# Interface changes in a minibinder against a peptidase M15B domain protein

An arginine projecting from a helix of the target marked this site, lying against acidic side chains from the binder's N-terminal loop and first helix. The target was a peptidase M15B domain-containing protein from Pseudomonadota, and the binder was a 76-residue minibinder.

Target sequence: MRNKLLAALALFAAPGALSAARLCPGQEVAAMADGRMLGHLPYEEARAEDLVPAPAGFAIGGKCKLRREVVADLERMLAAANANPELRGAVRAVSCHRSIARQGQVFCGQIGPRKRSRDAADRARWVGPPGYSEHATGYALDFGTRPSRGCHDVDPCFARTAVGRWLLVHAAEFGFELSFPAGNAQGVSYEPWHWRWVGMSSTAPGAAVARAIFTRARASFPAQPAVIDNPARALSPGPGFTLR

Starting binder sequence: MKLNFDEDITEEEYEYMLEFFKEFAEEKGLKFEDIYSSSSPGQTYYEKGNTMIKYLEEQGVDVKDLVKSLEKGMSR

Folding the sequences together gives this model.
Amino acid sequence: MRNKLLAALALFAAPGALSAARLCPGQEVAAMADGRMLGHLPYEEARAEDLVPAPAGFAIGGKCKLRREVVADLERMLAAANANPELRGAVRAVSCHRSIARQGQVFCGQIGPRKRSRDAADRARWVGPPGYSEHATGYALDFGTRPSRGCHDVDPCFARTAVGRWLLVHAAEFGFELSFPAGNAQGVSYEPWHWRWVGMSSTAPGAAVARAIFTRARASFPAQPAVIDNPARALSPGPGFTLR
Amino acid sequence: MKLNFDEDITEEEYEYMLEFFKEFAEEKGLKFEDIYSSSSPGQTYYEKGNTMIKYLEEQGVDVKDLVKSLEKGMSR
């Protein structure tokens, strides 16, 4: 056992607030000293009145609701992608807004001795805990592509698809940034499908609200690719382009 | 084999599941209509999903990897 673990535990063992989070039946987990839950940042749920449908045909088999300002930029991004014959109709959504209540059901429903995840800590590597998912905000979504061409949804292979490569180059131009790049300081798995909208600039409609919500994420765990308000700094593509 | 997922499947999640089965059917040269018709209107979405998986299993499909991939996409 390493001294780092003992020192961290000893410093923060006392507060009663550490016993507050029952994520699921039998899964009581203390928030970290910095307020994160199993590495994830806290987020409030979007109000239903702030959510609008994404364009018809964008969601894979369901409905996709997002903040209205996200949908405006998404429409422009889809139009740009669809101008490329290889990408026409291929940019899809696997998941968009998800309520905190539904996030909790999905998070908990796959924990168990013969289930995909053994406990909450294992589950949190793949799915944000309820109240700790960017999807609750209405500003984040998981992209996919159809036809899938052997790349299942919510898989790192997405970065190597035509859509995944295109998003790595172009999504920031429309205000979308990659929340969980490879090797991120947050310690969340690489998620080339998961993007958050922060607007093309700080003055873009709705951007101030999104940026206020993502203040900690952007400062402590920066996106890559990131939306950069200074165009001169946007000359470097993200590392995901060099799939080796 | 049964879905290892929350039994209160939403309409959005069920519609994702149907599109997943449509693409699977196309890839394998199966008819989606045969898969879909194995379920009944009175079933819950969870029951419909499990019935369609059971149908595929009865047709000789190795459903293990299919079910894992479906659960992953539904969980996002």

Nothing was tested at the bench, so all structures and effects on binding were a model's predictions. Each mutant was compared with the parent, meaning the best design up to that point.

## Helix 1 and the chain ends

The first mutant was E19P+S75T. Binder E19, in helix 1, had rested on target I60 and G61, while S75, in helix 4, had hydrogen-bonded to target Q110 and, through its backbone, to R98. The pair was predicted to be severely damaging, and the binder could not be placed reliably. Proline may have disrupted helix 1, although neither change was tried alone.

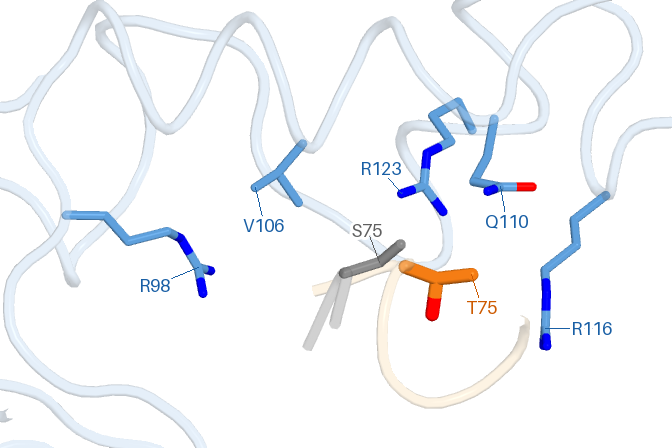
S75T is shown with target R98, Q110 and R123, with the old side chain gray, the new one orange and target residues blue. Dashes in these pictures mark polar contacts in a single prediction; the text counts only contacts that most of the models share.

E12D shortened a helix 1 side chain that lay against target G62 and K63. By the model, this mutant was far more likely to bind, and it became the parent. D12 kept both contacts and added a hydrogen bond to the K63 backbone. The shorter side chain probably held its carboxylate at a better distance from this target loop.

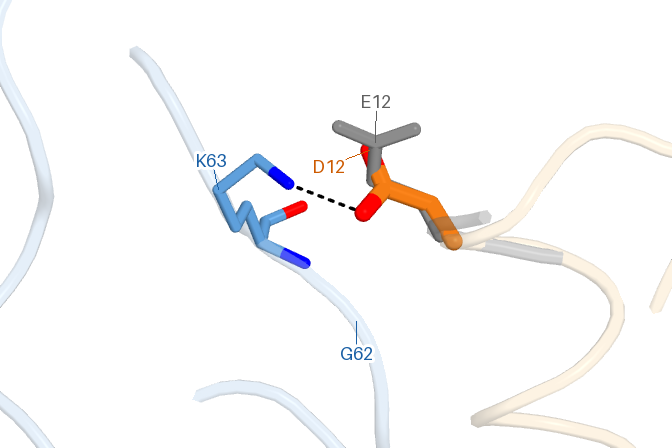
E12D is shown beside target G62 and K63.

Y16P replaced the helix 1 tyrosine that touched target I60 and hydrogen-bonded to D153. The change was predicted to be highly damaging. No dependable bound arrangement emerged. Proline lacks the ring, the hydroxyl and a backbone amide hydrogen, so both the contacts and the helix may have suffered.

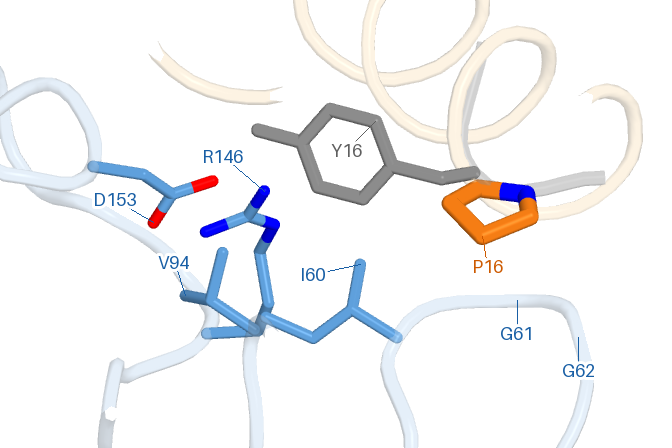
Y16P is laid onto the parent's pose near target I60, V94 and D153.

F5I+D6P altered the N-terminal loop, where F5 had touched target V106, and D6 had contacted Q105 and formed a salt bridge with the prominent arginine, R102. The combination was predicted to be advantageous and was carried forward. The I5 backbone now hydrogen-bonded to target Q110, P6 rested on the same glutamine, and binder D8 took up a salt bridge with R102. Proline may have stiffened the loop in a useful shape, but its share of the gain was not isolated.

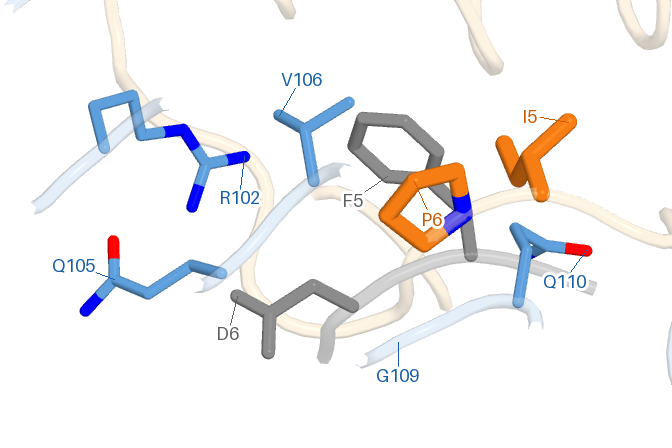
F5I+D6P is shown with target R102, Q105, V106 and Q110.

Y16F+K72M removed polar groups from helices 1 and 4. Binder Y16 had lain on target I60 and V94 and hydrogen-bonded to D153, while K72 had touched V154 and paired with D155. The model rated this mutant less likely to bind. F16 kept the nonpolar contacts and M72 lay against target H152, V154 and D155, but the hydrogen bond and salt bridge were gone. Either loss could have contributed.

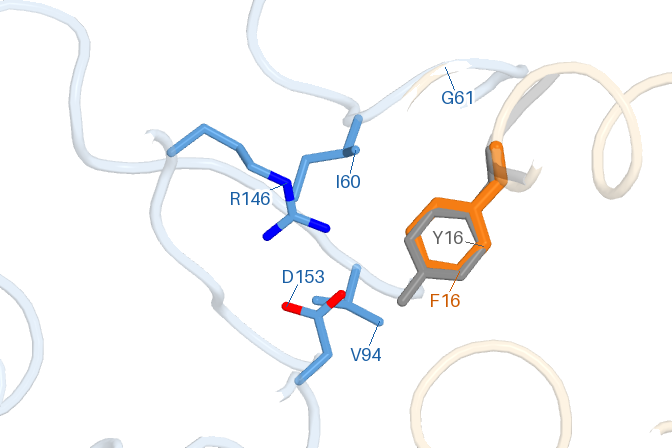
Y16F is shown among target I60, V94 and D153.

## The binder's loops and neighboring helix positions

I9K put a positive charge at a loop position that had only grazed target R102. It was predicted to be tolerated, and the parent was retained. K9 sat near the similarly charged arginine, while binder E71 gained a salt bridge with target R116. Any repulsion was presumably small or offset elsewhere.

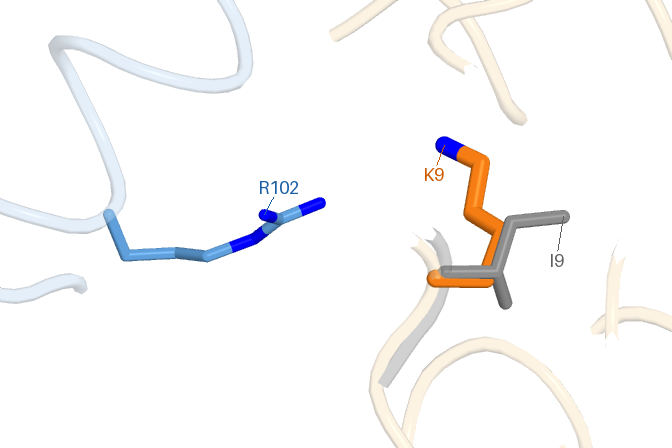
I9K is shown next to target R102.

R76M changed the binder's last residue, which had touched target V94 and V154, hydrogen-bonded to the V94 backbone, and bonded through its own backbone to R98 despite their like charges. The prediction was that this change was damaging. M76 kept the R98 bond and settled against target W126, V154 and W193, but lost the bond to V94. Nonpolar contact apparently did not compensate for a polar interaction there.

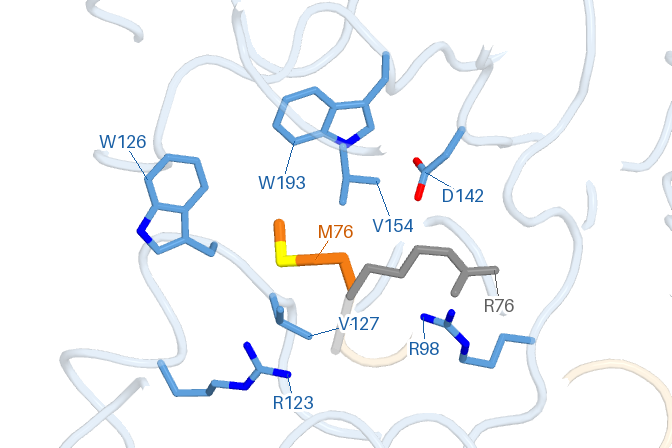
R76M is shown with target R98, W126, V154 and W193.

D8E+E13D lengthened one acidic side chain and shortened another, both salt-bridged to target R102. This mutant was about as likely to bind as the parent, by the model, and was not adopted. D13 kept its salt bridge, whereas E8 kept only its backbone hydrogen bond. The remaining charge pair, with small adjustments elsewhere, may have sufficed.

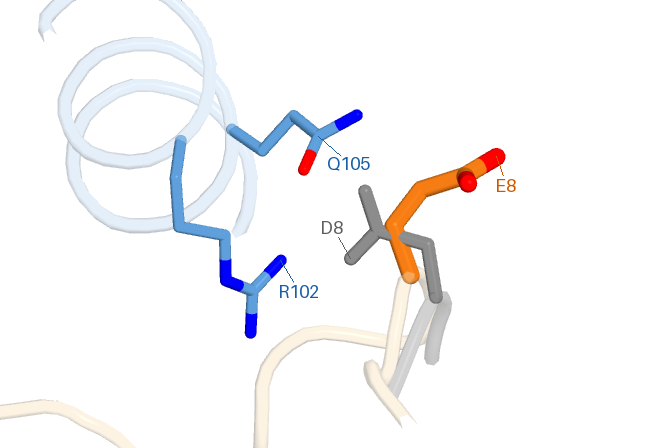
D8E is shown beside target R102 and Q105.

In N4S+Y16K, the binder gave up an asparagine that had skimmed target Q110 and R114 to R116, along with the tyrosine that engaged I60, V94 and D153. The model found it far less likely to bind and gave no trustworthy placement. Lysine could in principle pair with D153, but it was probably a poor substitute for the ring on I60 and V94. This mutant alone could not apportion the loss.

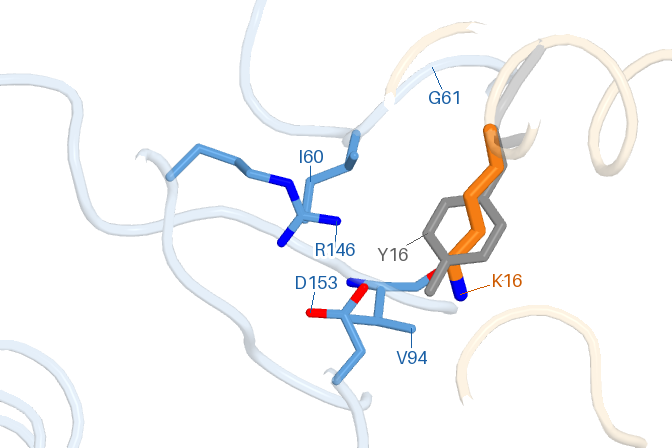
Y16K is superimposed on the parent's pose near target I60, V94 and D153.

G29D added an acidic side chain at a binder loop position with no lasting target contact. The change was predicted to be neutral and was not kept. D29 also stayed clear of the target, which likely explained the result.

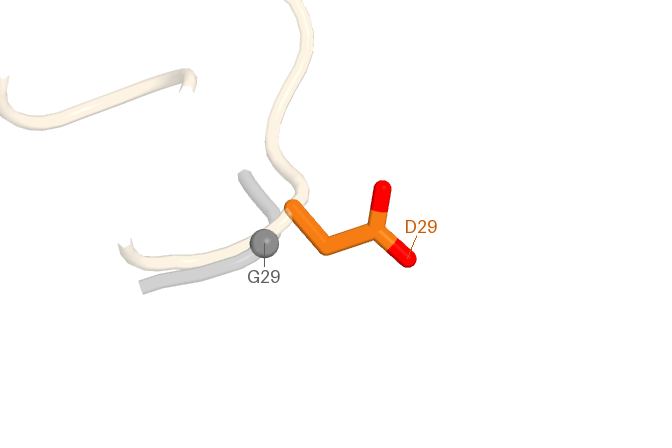
G29D is shown with no target residue close enough to be drawn.

## Helix 4 and the terminal loops

K72V removed the binder lysine that lay on target V154 and formed a salt bridge with D155. It was predicted to be tolerated, leaving the parent in place. V72 made only glancing contacts, so the salt bridge appeared dispensable. That pointed, without proof, to the missing tyrosine hydroxyl as the cost in Y16F+K72M.

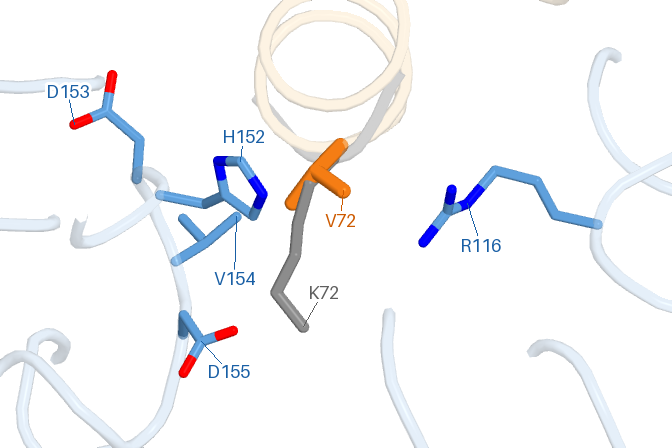
K72V is shown with target R116, H152, V154 and D155.

D65L+S69Q changed the part of helix 4 facing target H152, which D65 had brushed and S69 had hydrogen-bonded. By the model, the mutant was less likely to bind. Q69 preserved the hydrogen bond, and L65 made no stable contact. Binder P6, Y16 and K72 lost some packing elsewhere, but the local contacts offered no clear explanation.

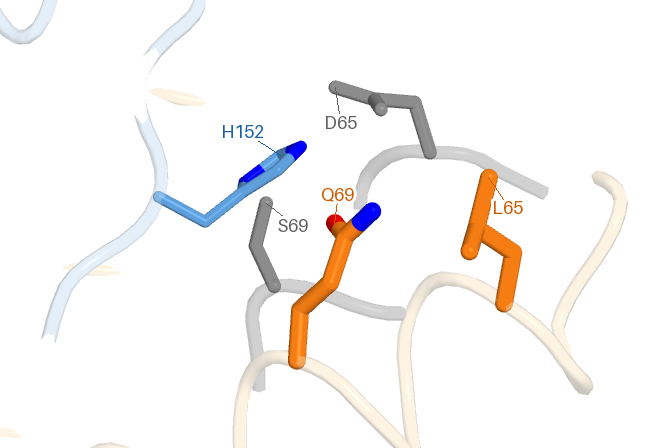
D65L+S69Q is shown beside target H152.

N4S was next made alone, at the loop position loosely adjoining target Q110 and R114 to R116. It was predicted to be damaging. The S4 backbone hydrogen-bonded to Q110 while binder P6 shifted from Q110 to G109, an exchange that did not obviously account for the loss. The penalty was smaller than for N4S+Y16K, suggesting that Y16K had added harm of its own.

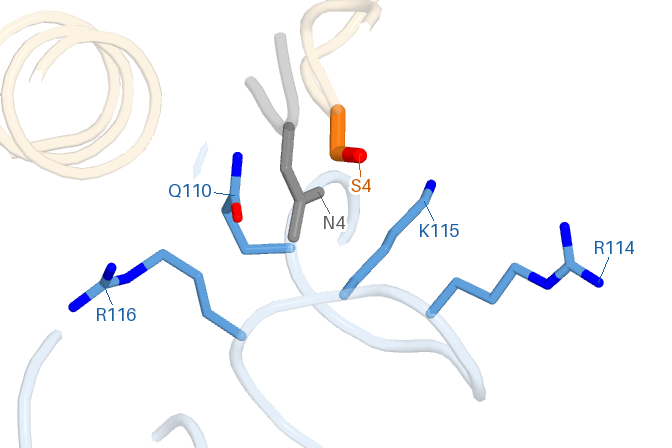
N4S is shown with target Q110, R114, K115 and R116.

P6D+K68L restored aspartate in place of the proline resting on target Q110, and replaced a lysine at the edge of target H152. This mutant was less likely to bind, according to the model. D6 regained its salt bridge with R102 as binder D8 lost its own, and L68 had no persistent partner. The aspartates may have competed for the arginine, although K68L could also have been responsible.

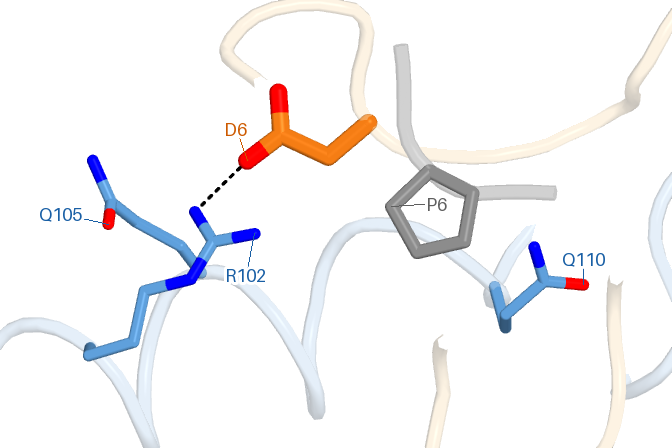
P6D is shown with target R102, Q105 and Q110.

G73Y+R76F put aromatic rings near the binder's C terminus. G73 had scarcely reached target D153, whereas R76 had engaged V94, R98 and V154. Together the changes were predicted to be strongly damaging. Y73 lay on V94, and F76 touched V154 and W193 without the hydrogen bond to the V94 backbone. As with R76M, lost polarity was a plausible cost, perhaps compounded by bulk at position 73.

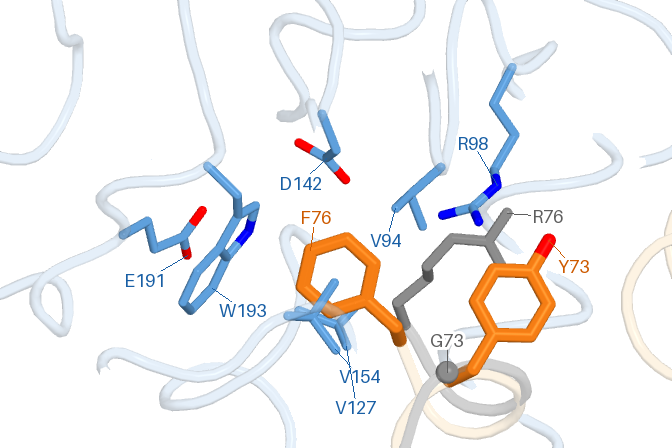
G73Y+R76F is shown among target V94, R98, V154 and W193.

## Positions around the target's R146 to D155 loop

N4D+E23D combined a change at binder N4, which lightly touched target K115 and its neighbors, with shortening of E23, which had paired with R146 and hydrogen-bonded to S148. The pair was predicted to be tolerated but was not carried forward. D4 formed a salt bridge with K115, while D23 kept the S148 bonds and lost the R146 salt bridge. Gain and loss may have cancelled.

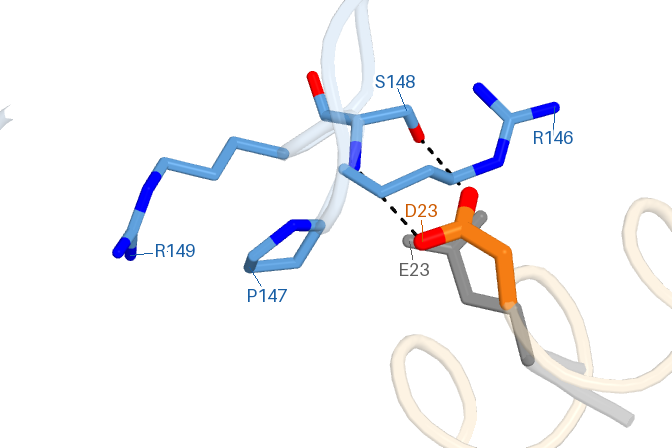
E23D is shown with target R146, P147, S148 and R149.

K72E reversed the charge of the binder residue paired with target D155. The model left the likelihood of binding essentially unchanged, and the parent stayed. E72 lay near the like charge of D155 but formed a salt bridge with target R116 and touched H152. Having partners of both signs nearby probably helped this position accept either charge.

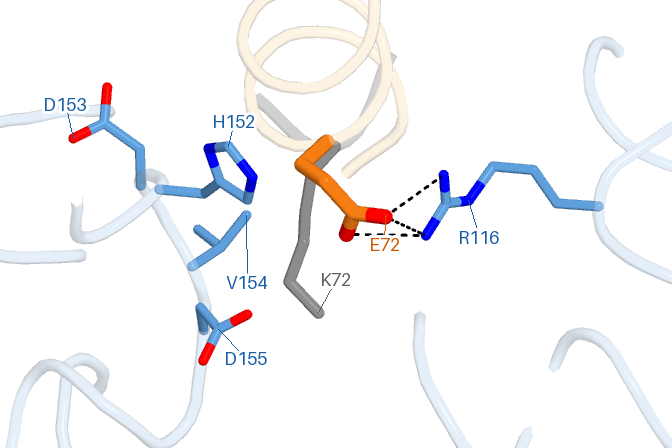
K72E is shown with target R116, H152 and D155.

F20L+R76H changed a helix 1 residue in faint contact with target R146 and D153, together with the terminal arginine beside V94, R98 and V154. The mutant was predicted to be advantageous and became the parent. L20 remained peripheral. H76 kept the R98 backbone bond and the V154 contact and hydrogen-bonded to target D142, while binder D65 replaced S69 as the hydrogen-bond partner of H152. Histidine may have supplied a polar contact without repelling R98, although F20L was not tested separately.

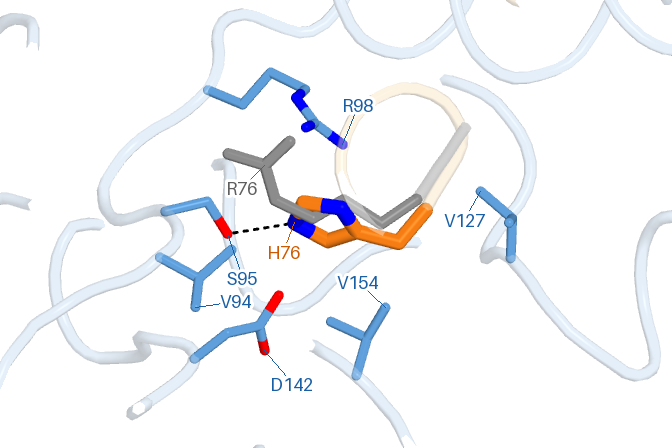
R76H is shown with target V94, R98, D142 and V154.

## The whole interface

The best design overall carried F5I+D6P+E12D+F20L+R76H and was, by the model, far more likely to bind than the starting binder.

Final binder sequence: MKLNIPEDITEDEYEYMLELFKEFAEEKGLKFEDIYSSSSPGQTYYEKGNTMIKYLEEQGVDVKDLVKSLEKGMSH

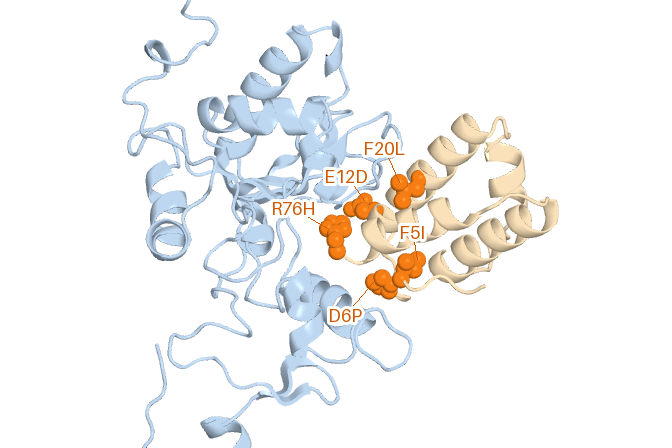
The final complex is shown with the target pale blue, the binder pale orange and the side chains that differ from the start as orange spheres.

The predictions favored a largely acidic binder face with an aromatic anchor in helix 1. Aspartate at position 12, against target G62 and K63, gave the clearest single gain. Tyrosine at 16 offered a ring to target I60 and V94 and a hydroxyl to D153. Acidic residues at 8 and 13 served target R102, and another at 23 served R146 and S148, with some latitude in length. Isoleucine and proline at 5 and 6 were favored together beside target Q110. Position 76 suited a hydrogen-bonding side chain, best of all histidine when accompanied by leucine at 20, and the aspartate and serine at 65 and 69 were best retained opposite target H152.

The predictions argued against proline within helix 1, serine at 4 and nonpolar residues at 76, and every mutant lacking Y16 fell behind its parent. Binder positions 9 and 29 accepted the charges tried there, and position 72 accepted valine or glutamate despite losing its modelled salt bridge with target D155.